# Review of antibody Fv edits against UPF0291 protein KHX17_06425

The target is UPF0291 protein KHX17_06425, from Eubacteriales.

Target sequence: MTEKEIARINELARLKKERPLTQAEAAEQQKLRRQYIDAVKKSLVEDLDRMLVQDETGAYVPLRKKNPLS

Starting Fv, with heavy (HC) and light (LC) chains each numbered sequentially: VH: QVQLVQSGAEVKKPGSSVKVSCKASGGTFSRYIYSWVRQAPGQGLEWMGGIFELFGNTNYAQKFQGRVTITADESTSTAYMELSSLRSEDTAVYYCARWDLYLFFKLPGPDSGSVIWGQGTTVTVSS VL: QSALTQPASVSASPGQSITISCTGTSSDIGDERYISWYQQHPGKAPKLLIFDVSNLLSGVSHRFSGSKSGNTASLTISGLQAEDEADYYCASEDIFINSVFGTGTKVTVL

Modelled complex:
């Protein structure tokens, strides 16, 4: 996500509090919202994939192998 | 164990500015959302703004737009809130709060997730 | 930016149930926003009880429950106890870092 795209997300949120968004503005907001959510979730899942925890033997194993996402 | 430690109480004159700090004592600073919330004596909670440094996203409540600046310094794990053109009605306790992103984005994380709050910073504006 | 509307106060005897309402616009209470509930005892920072309408945080009593219908969210405290005497705030949270607090409700245990 670019700085310009983040600023646009915030602008559309402010506009929506003042008036109903136009059809074009609502479509743009939905697209940008989806991109934002996907970018943040991707980063968080990558962090989970890098996390290591000790198993019952004391060895460090990936968190997702020991406690899979379900 | 993560704590948010805020700077000490301040007494300010009308027309001046105040800058409150909020230092995280553990964890990875940039992977969180930090919010600033104030509470005037005998009044309710009022959201001022917040920052998500990872994406450079900063947002302010309309009431404070133009007077509040929220910044962060990842190297010191510290968030800042600066309020300018102070008035007597800005007398309040100012809190920072940190949001766990796994909670906020509804993902299973390394722990159950939570919001942690600083101890509050009293700012008194008087002539 | 208008605060969410809550009753100013609610009171009941120990063991009874109370419900606190939180009303806003469709923009504030809509499906894209998270409704949270906070408890605040005098002189202390707020504590998050419920996130996203009905999800209790770890360590929070199951006597607390939340729901939403239309543009109104509700917090219910069952089996009211003396320690529940506090101020309660709803908040509408957005993934884009935009929050709105309710006006607050003082709960008194008679």
């Amino acid at each position: 996500m670019t700085e310009k795209e983040i600023a646009r997300i915030n602008e559309l949120a402010r506009l929506k509090k003042e008036r109903p968004l136009t059809q074009a503005e609502a479509a743009e907001q939905q697209k940008l919202r989806r991109q934002y959510i996907d970018a943040v979730k991707k980063s968080l899942v990558e962090d989970l994939d890098r996390m290591l925890v000790q198993d019952e033997t004391g060895a460090y194993v990936p968190l997702r192998k020991k406690n899979p996402l379900s | 164990q993560v704590q948010l430690v805020q700077s000490g109480a301040e007494v300010k004159k009308p027309g001046s500015s105040v800058k409150v700090s909020c230092k995280a004592s553990g964890g990875t600073f940039s992977r969180y959302i930090y919010s600033w919330v104030r509470q005037a004596p005998g009044q309710g909670l009022e959201w001022m703004g917040g920052i998500f440094e990872l994406f450079g996203n900063t947002n302010y409540a309309q009431k404070f737009q133009g007077r509040v600046t929220i910044t962060a310094d990842e190297s010191t794990s510290t968030a800042y809130m600066e309020l300018s053109s102070l008035r007597s009605e800005d007398t309040a306790v100012y809190y920072c709060a940190r949001w766990d992103l796994y909670l906020f984005f509804k993902l299973p994380g390394p722990d159950s997730g939570s919001v942690i709050w600083g101890q509050g910073t009293t700012v008194t504006v008087s002539s | 930016q208008s605060a969410l509307t809550q009753p100013a106060s609610v009171s009941a005897s120990p063991g009874q149930s109370i419900t606190i309402s939180c009303t806003g616009t469709s923009s504030d209470i809509g499906d894209e926003r998270y409704i949270s509930w906070y408890q605040q005892h005098p002189g202390k920072a707020p504590k998050l009880l419920i996130f996203d309408v009905s999800n209790l945080l770890s360590g929070v009593s199951h006597r607390f429950s939340g729901s939403k219908s239309g543009n109104t969210a509700s917090l219910t405290i069952s089996g009211l106890q003396a320690e529940d005497e506090a101020d309660y705030y709803c908040a509408s949270e957005d993934i884009f870092i935009n929050s709105v607090f309710g006006t607050g409700t003082k709960v008194t245990v008679l």

Every structure and outcome here is predicted, with no input from binding measurements.

## HC R31K/L107R

Following HC R31K/L107R, the target is predicted to be bound better than by the starting Fv, making this mutant the reference. HC K31 keeps the salt bridge to target D47, but loses a hydrogen bond to S43 and sits near the like-charged R50. HC 107 leaves target K41 and L44 for N67.

Elsewhere, HC Y102, LC I95 and LC F96 gain hydrophobic contacts, while HC P108 loses target L69 and LC E32 and D94 loosen their hold on target R33. The new packing may outweigh the losses, but neither edit can be credited alone.

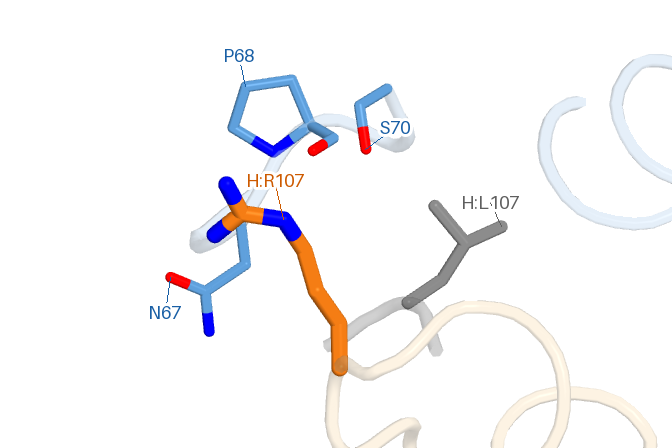
HC L107R near target N67, P68 and S70, with the old binder laid onto the new pose (old side chain gray, new orange, target blue). The close-ups each come from a single predicted structure, whose polar contacts are dashed; the text follows the consensus of the predictions, so the two can differ.

## HC F105Q

If HC F105Q is engineered into the reference, the target is expected to find it a far looser partner. In CDR-H3, F105 lies against target I37, V40, K41 and L44, a largely hydrophobic helix face. The mutant cannot be placed reliably, probably because polar glutamine is a poor substitute for that ring.

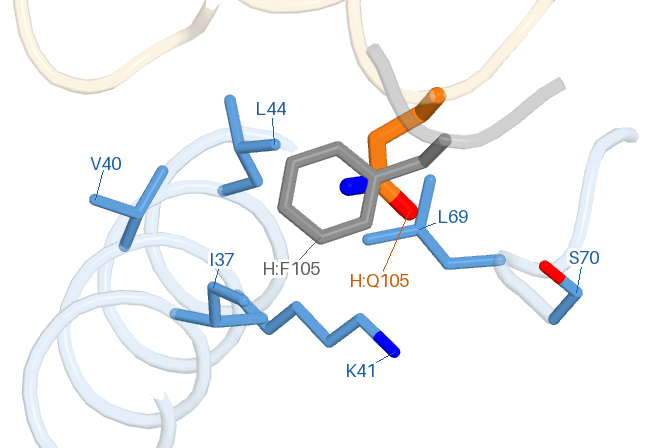
HC F105Q with target I37, V40, K41 and L44.

## HC Y102E/F105Y

With HC Y102E/F105Y, the binder is expected to bind far less tightly, and no dependable complex emerges. HC Y102 normally meets target L44, L48 and L69. A carboxylate among leucines is plausibly costly, though the hydroxyl added at HC 105 may also hurt.

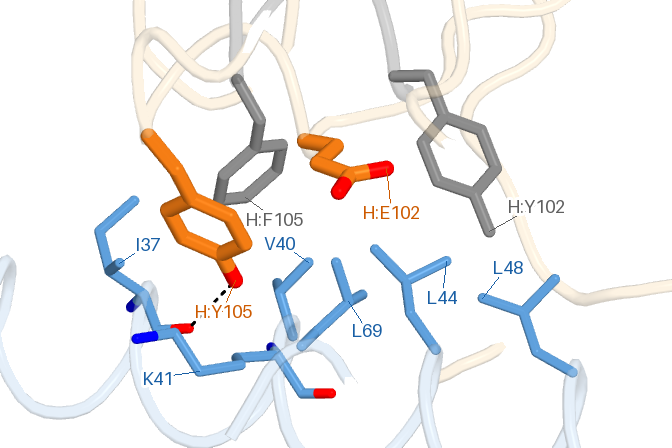
HC Y102E/F105Y with target V40, L44, L48 and L69.

## HC N57G/LC F96L

Following HC N57G/LC F96L, predicted binding is far worse than the reference's, and the binding mode is uncertain. In the reference, HC N57 of CDR-H2 touches target I6 and hydrogen-bonds to N10 and Y36. LC F96 of CDR-L3 nestles among target I9, R33, Y36 and I37. Removing the amide or the ring could each contribute.

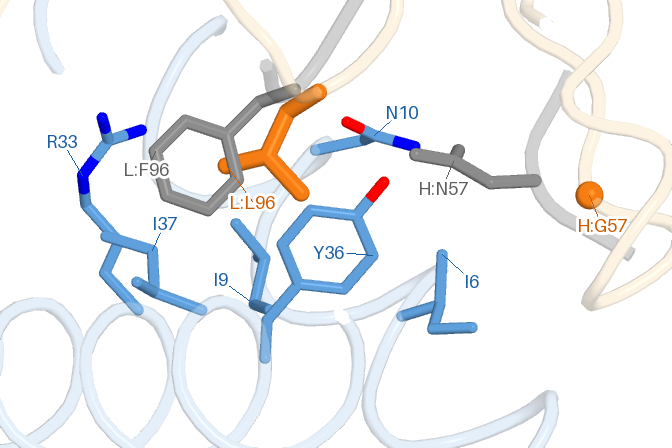
HC N57G/LC F96L with target I6, I9, N10, R33, Y36 and I37.

## LC E32D

If LC E32D is introduced, the target is predicted to find the Fv an essentially unchanged partner, so the reference stays. In CDR-L1, E32 only grazes target R33, whereas the shorter aspartate forms a salt bridge with it. The cost of shedding water may offset that pairing.

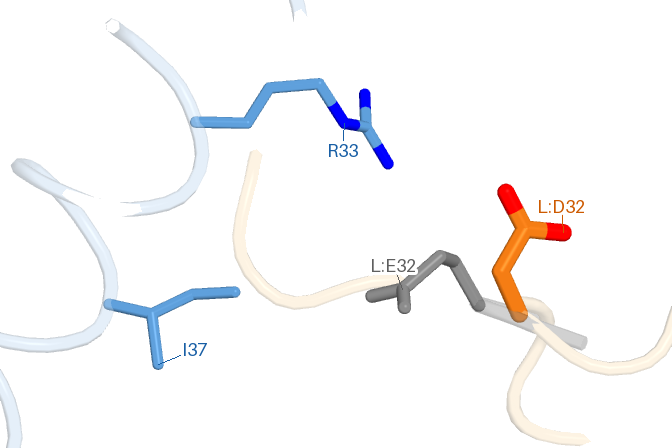
LC E32D with target R33 and I37.

## LC F96L

With LC F96L alone, the binder is expected to bind less tightly. Leucine keeps target I9, R33 and Y36 but misses I37. LC I95 also loses its backbone hydrogen bond to target Y36, and a restored salt bridge from LC D94 to target R33 apparently fails to compensate. The drop is milder than with HC N57G included, suggesting that the asparagine matters too.

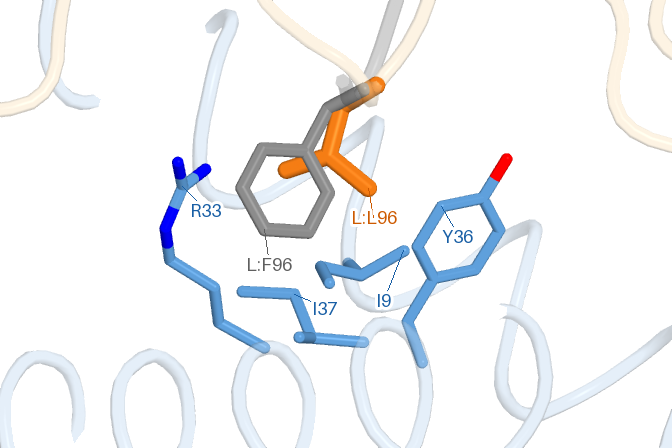
LC F96L with target I9, R33, Y36 and I37.

## HC K31R/LC I95F

Following HC K31R/LC I95F, the target is predicted to be bound far worse, with no trustworthy arrangement of the pair. LC I95 rests on target Y36 and V40, where a rigid ring may not fit. Since HC K31R restores a starting residue that already paired with target D47, the phenylalanine is the likelier cause.

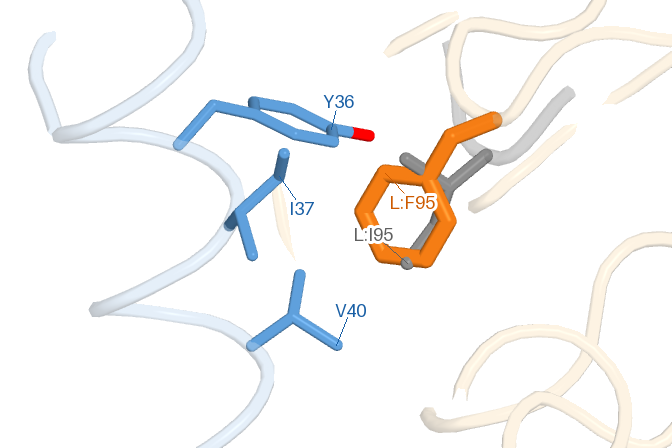
LC I95F with target Y36, I37 and V40.

## HC K31T/N59Y

If HC K31T/N59Y is built in, the modelled Fv becomes a far looser partner and settles into no clear position. Threonine cannot keep the salt bridge to target D47, while tyrosine adds bulk where HC N59 skims target N10 and R14. Lost charge pairing and crowding are both plausible.

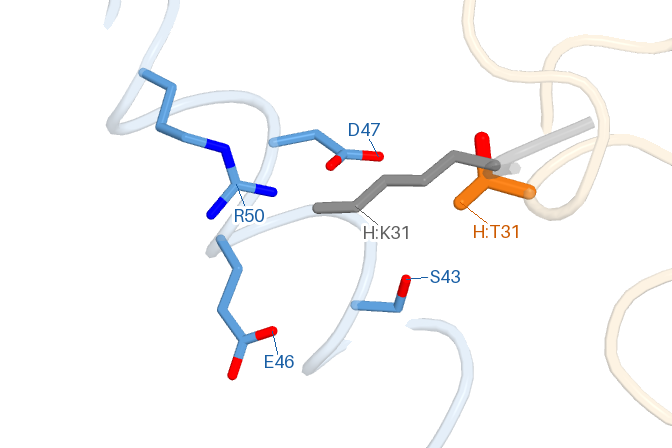
HC K31T with target S43, E46, D47 and R50.

## HC Y102E/F105L

With HC Y102E/F105L, the binder is expected to bind far less tightly, again without a reliable complex. Keeping HC 105 hydrophobic does not rescue a mutant with glutamate facing target L44, L48 and L69. Suspicion falls on the recurring HC Y102E, but both mutants carrying it also replace HC F105.

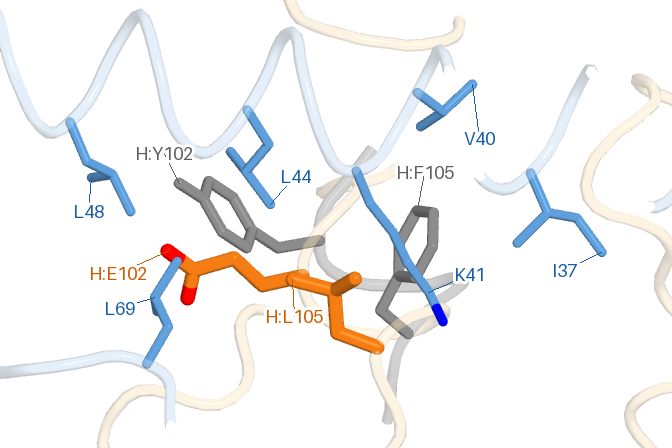
HC Y102E/F105L with target V40, L44, L48 and L69.

## HC F55L/LC E32D

Following HC F55L/LC E32D, the target is predicted to be bound better, and both edits enter the reference. HC L55 keeps target Y36 and A39 but gives up I6 and V40, while HC N57 gains packing against target Y36. LC D32 again pairs with target R33.

Because LC E32D was neutral alone, the gain probably depends on HC F55L. The smaller side chain may let CDR-H2 settle more closely around target Y36.

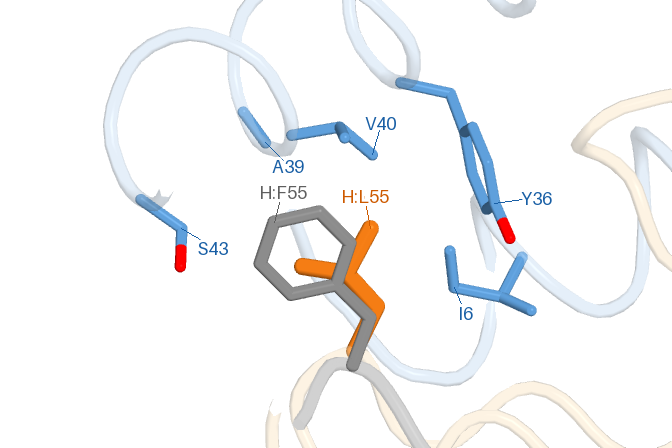
HC F55L with target I6, Y36, A39 and V40.

## LC I95F/S99T

If LC I95F/S99T is engineered in, the target is expected to find the Fv a far looser partner. The mutant has no well-defined placement. LC S99 makes no consistent target contact, so crowding by LC F95 at target Y36 and V40 is the simpler explanation, though threonine could disturb the loop.

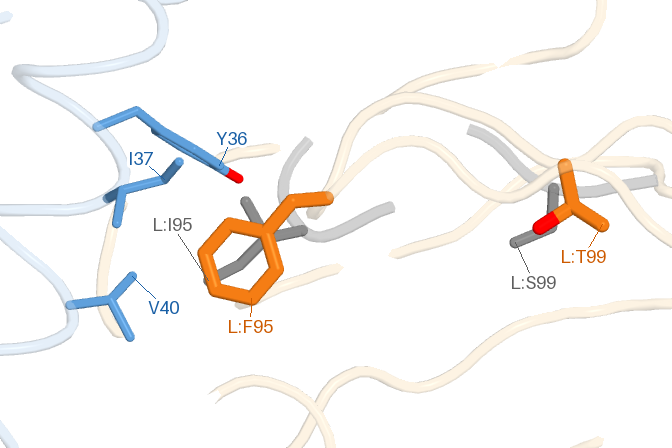
LC I95F/S99T with target Y36, I37 and V40.

## HC F52W/LC I95Y

With HC F52W/LC I95Y, the binder is expected to bind far less tightly, and its orientation is unresolved. Both original side chains touch target V40, and both replacements are larger, suggesting limited room. An aromatic residue at LC 95 again accompanies a large loss, though always alongside another edit.

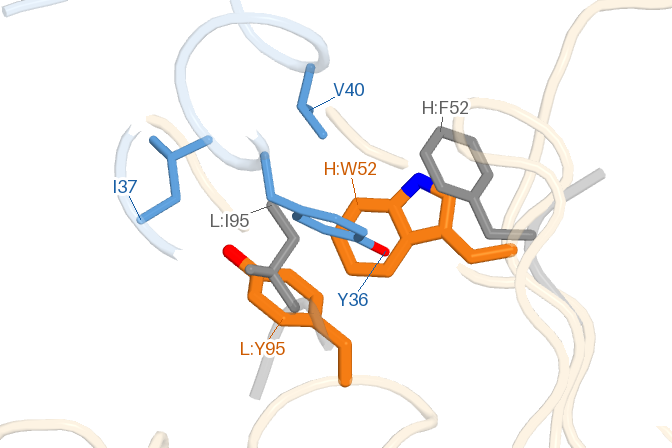
HC F52W/LC I95Y laid onto the earlier design's pose, with target Y36, I37 and V40.

## LC R33Q

Following LC R33Q, predicted binding improves, and the mutant becomes the reference. Neither arginine nor glutamine at this CDR-L1 position touches the target consistently, so contacts do not explain the gain. Reduced long-range repulsion from basic target residues is one possibility.

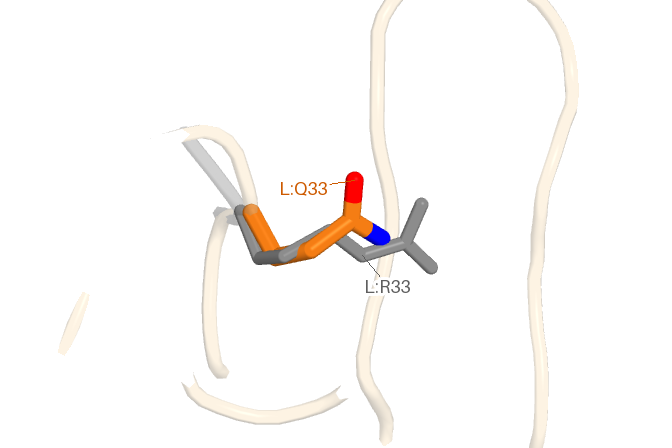
LC R33Q, with no target residue close enough to draw.

## HC L54Y/LC I95M

If HC L54Y/LC I95M is added, the Fv is predicted to be about as tight a partner as before, and neither edit is kept. HC L54 only brushes target S43, whereas tyrosine lies against it and hydrogen-bonds to target E46. LC M95 preserves the packing and backbone hydrogen bond with target Y36 while trading V40 for I37. Flexible methionine seems tolerated, although opposing effects could be cancelling.

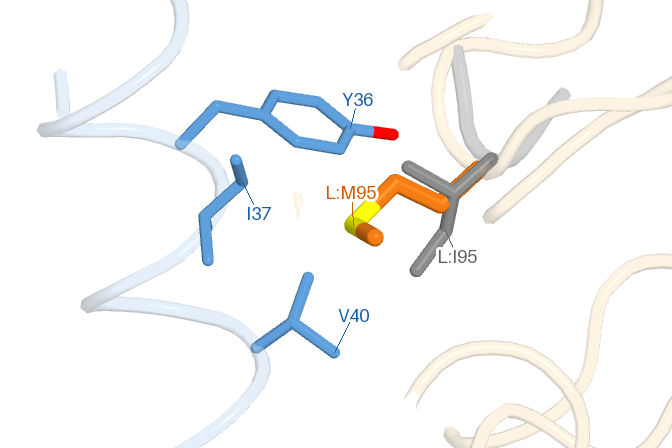
LC I95M with target Y36, I37 and V40.

## HC T58H/LC I29F

With HC T58H/LC I29F, the binder is expected to bind more tightly, and both edits are kept. HC T58 scarcely reaches target N10, but HC H58 makes a backbone hydrogen bond to it, and HC N59 gains a hydrogen bond to the same residue. This suggests a better-seated CDR-H2. LC 29 has no stable target contact before or after, though an indirect contribution remains possible.

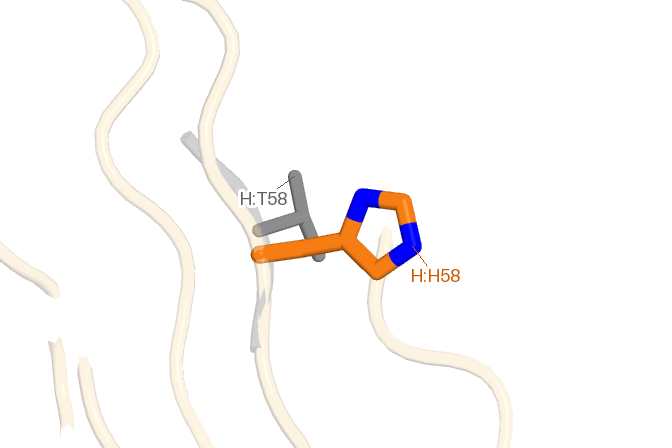
HC T58H, shown without target residues.

## The design with HC K31, L55, H58 and R107 and LC F29, D32 and Q33

This last mutant is the best overall, with a confidently modelled interface and far better predicted binding than the starting Fv.

Final sequence: VH: QVQLVQSGAEVKKPGSSVKVSCKASGGTFSKYIYSWVRQAPGQGLEWMGGIFELLGNHNYAQKFQGRVTITADESTSTAYMELSSLRSEDTAVYYCARWDLYLFFKRPGPDSGSVIWGQGTTVTVSS VL: QSALTQPASVSASPGQSITISCTGTSSDFGDDQYISWYQQHPGKAPKLLIFDVSNLLSGVSHRFSGSKSGNTASLTISGLQAEDEADYYCASEDIFINSVFGTGTKVTVL

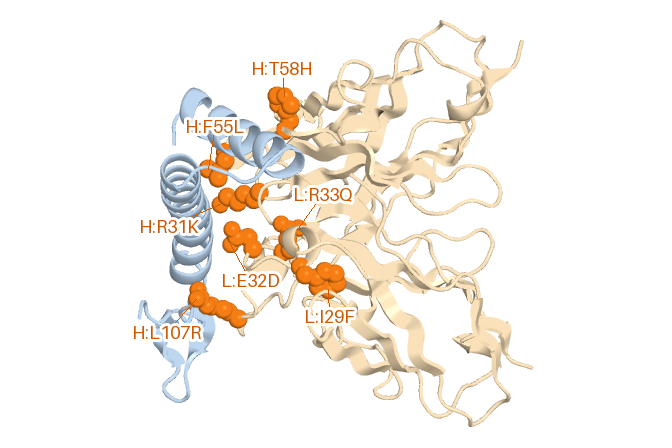
The final complex, with the target pale blue, the binder pale orange and side chains that differ from the start as orange spheres.

The predictions favor hydrophobic cover along the target helix from R33 to L48. HC Y102 and F105 supply aromatic rings, helped by HC L101. Around target Y36 and V40, the preferred set is phenylalanine at HC 52 and LC 96, leucine at HC 55, and isoleucine or perhaps methionine at LC 95.

Around that core, the favored design offers hydrogen bonds from HC 57–59 to target N10, a positive HC 31 for target D47, and an acidic LC 32 for target R33. Neutral glutamine is preferred to arginine at LC 33.

The predictions argue directly against glutamine at HC 105 and leucine at LC 96. Paired edits also caution against rings at LC 95, glutamate at HC 102 and glycine at HC 57, and more tentatively against enlarging HC 52 or 59 or neutralizing HC 31. A new salt bridge or hydrogen bond need not improve predicted binding, so preserving the fit of the hydrophobic core comes first.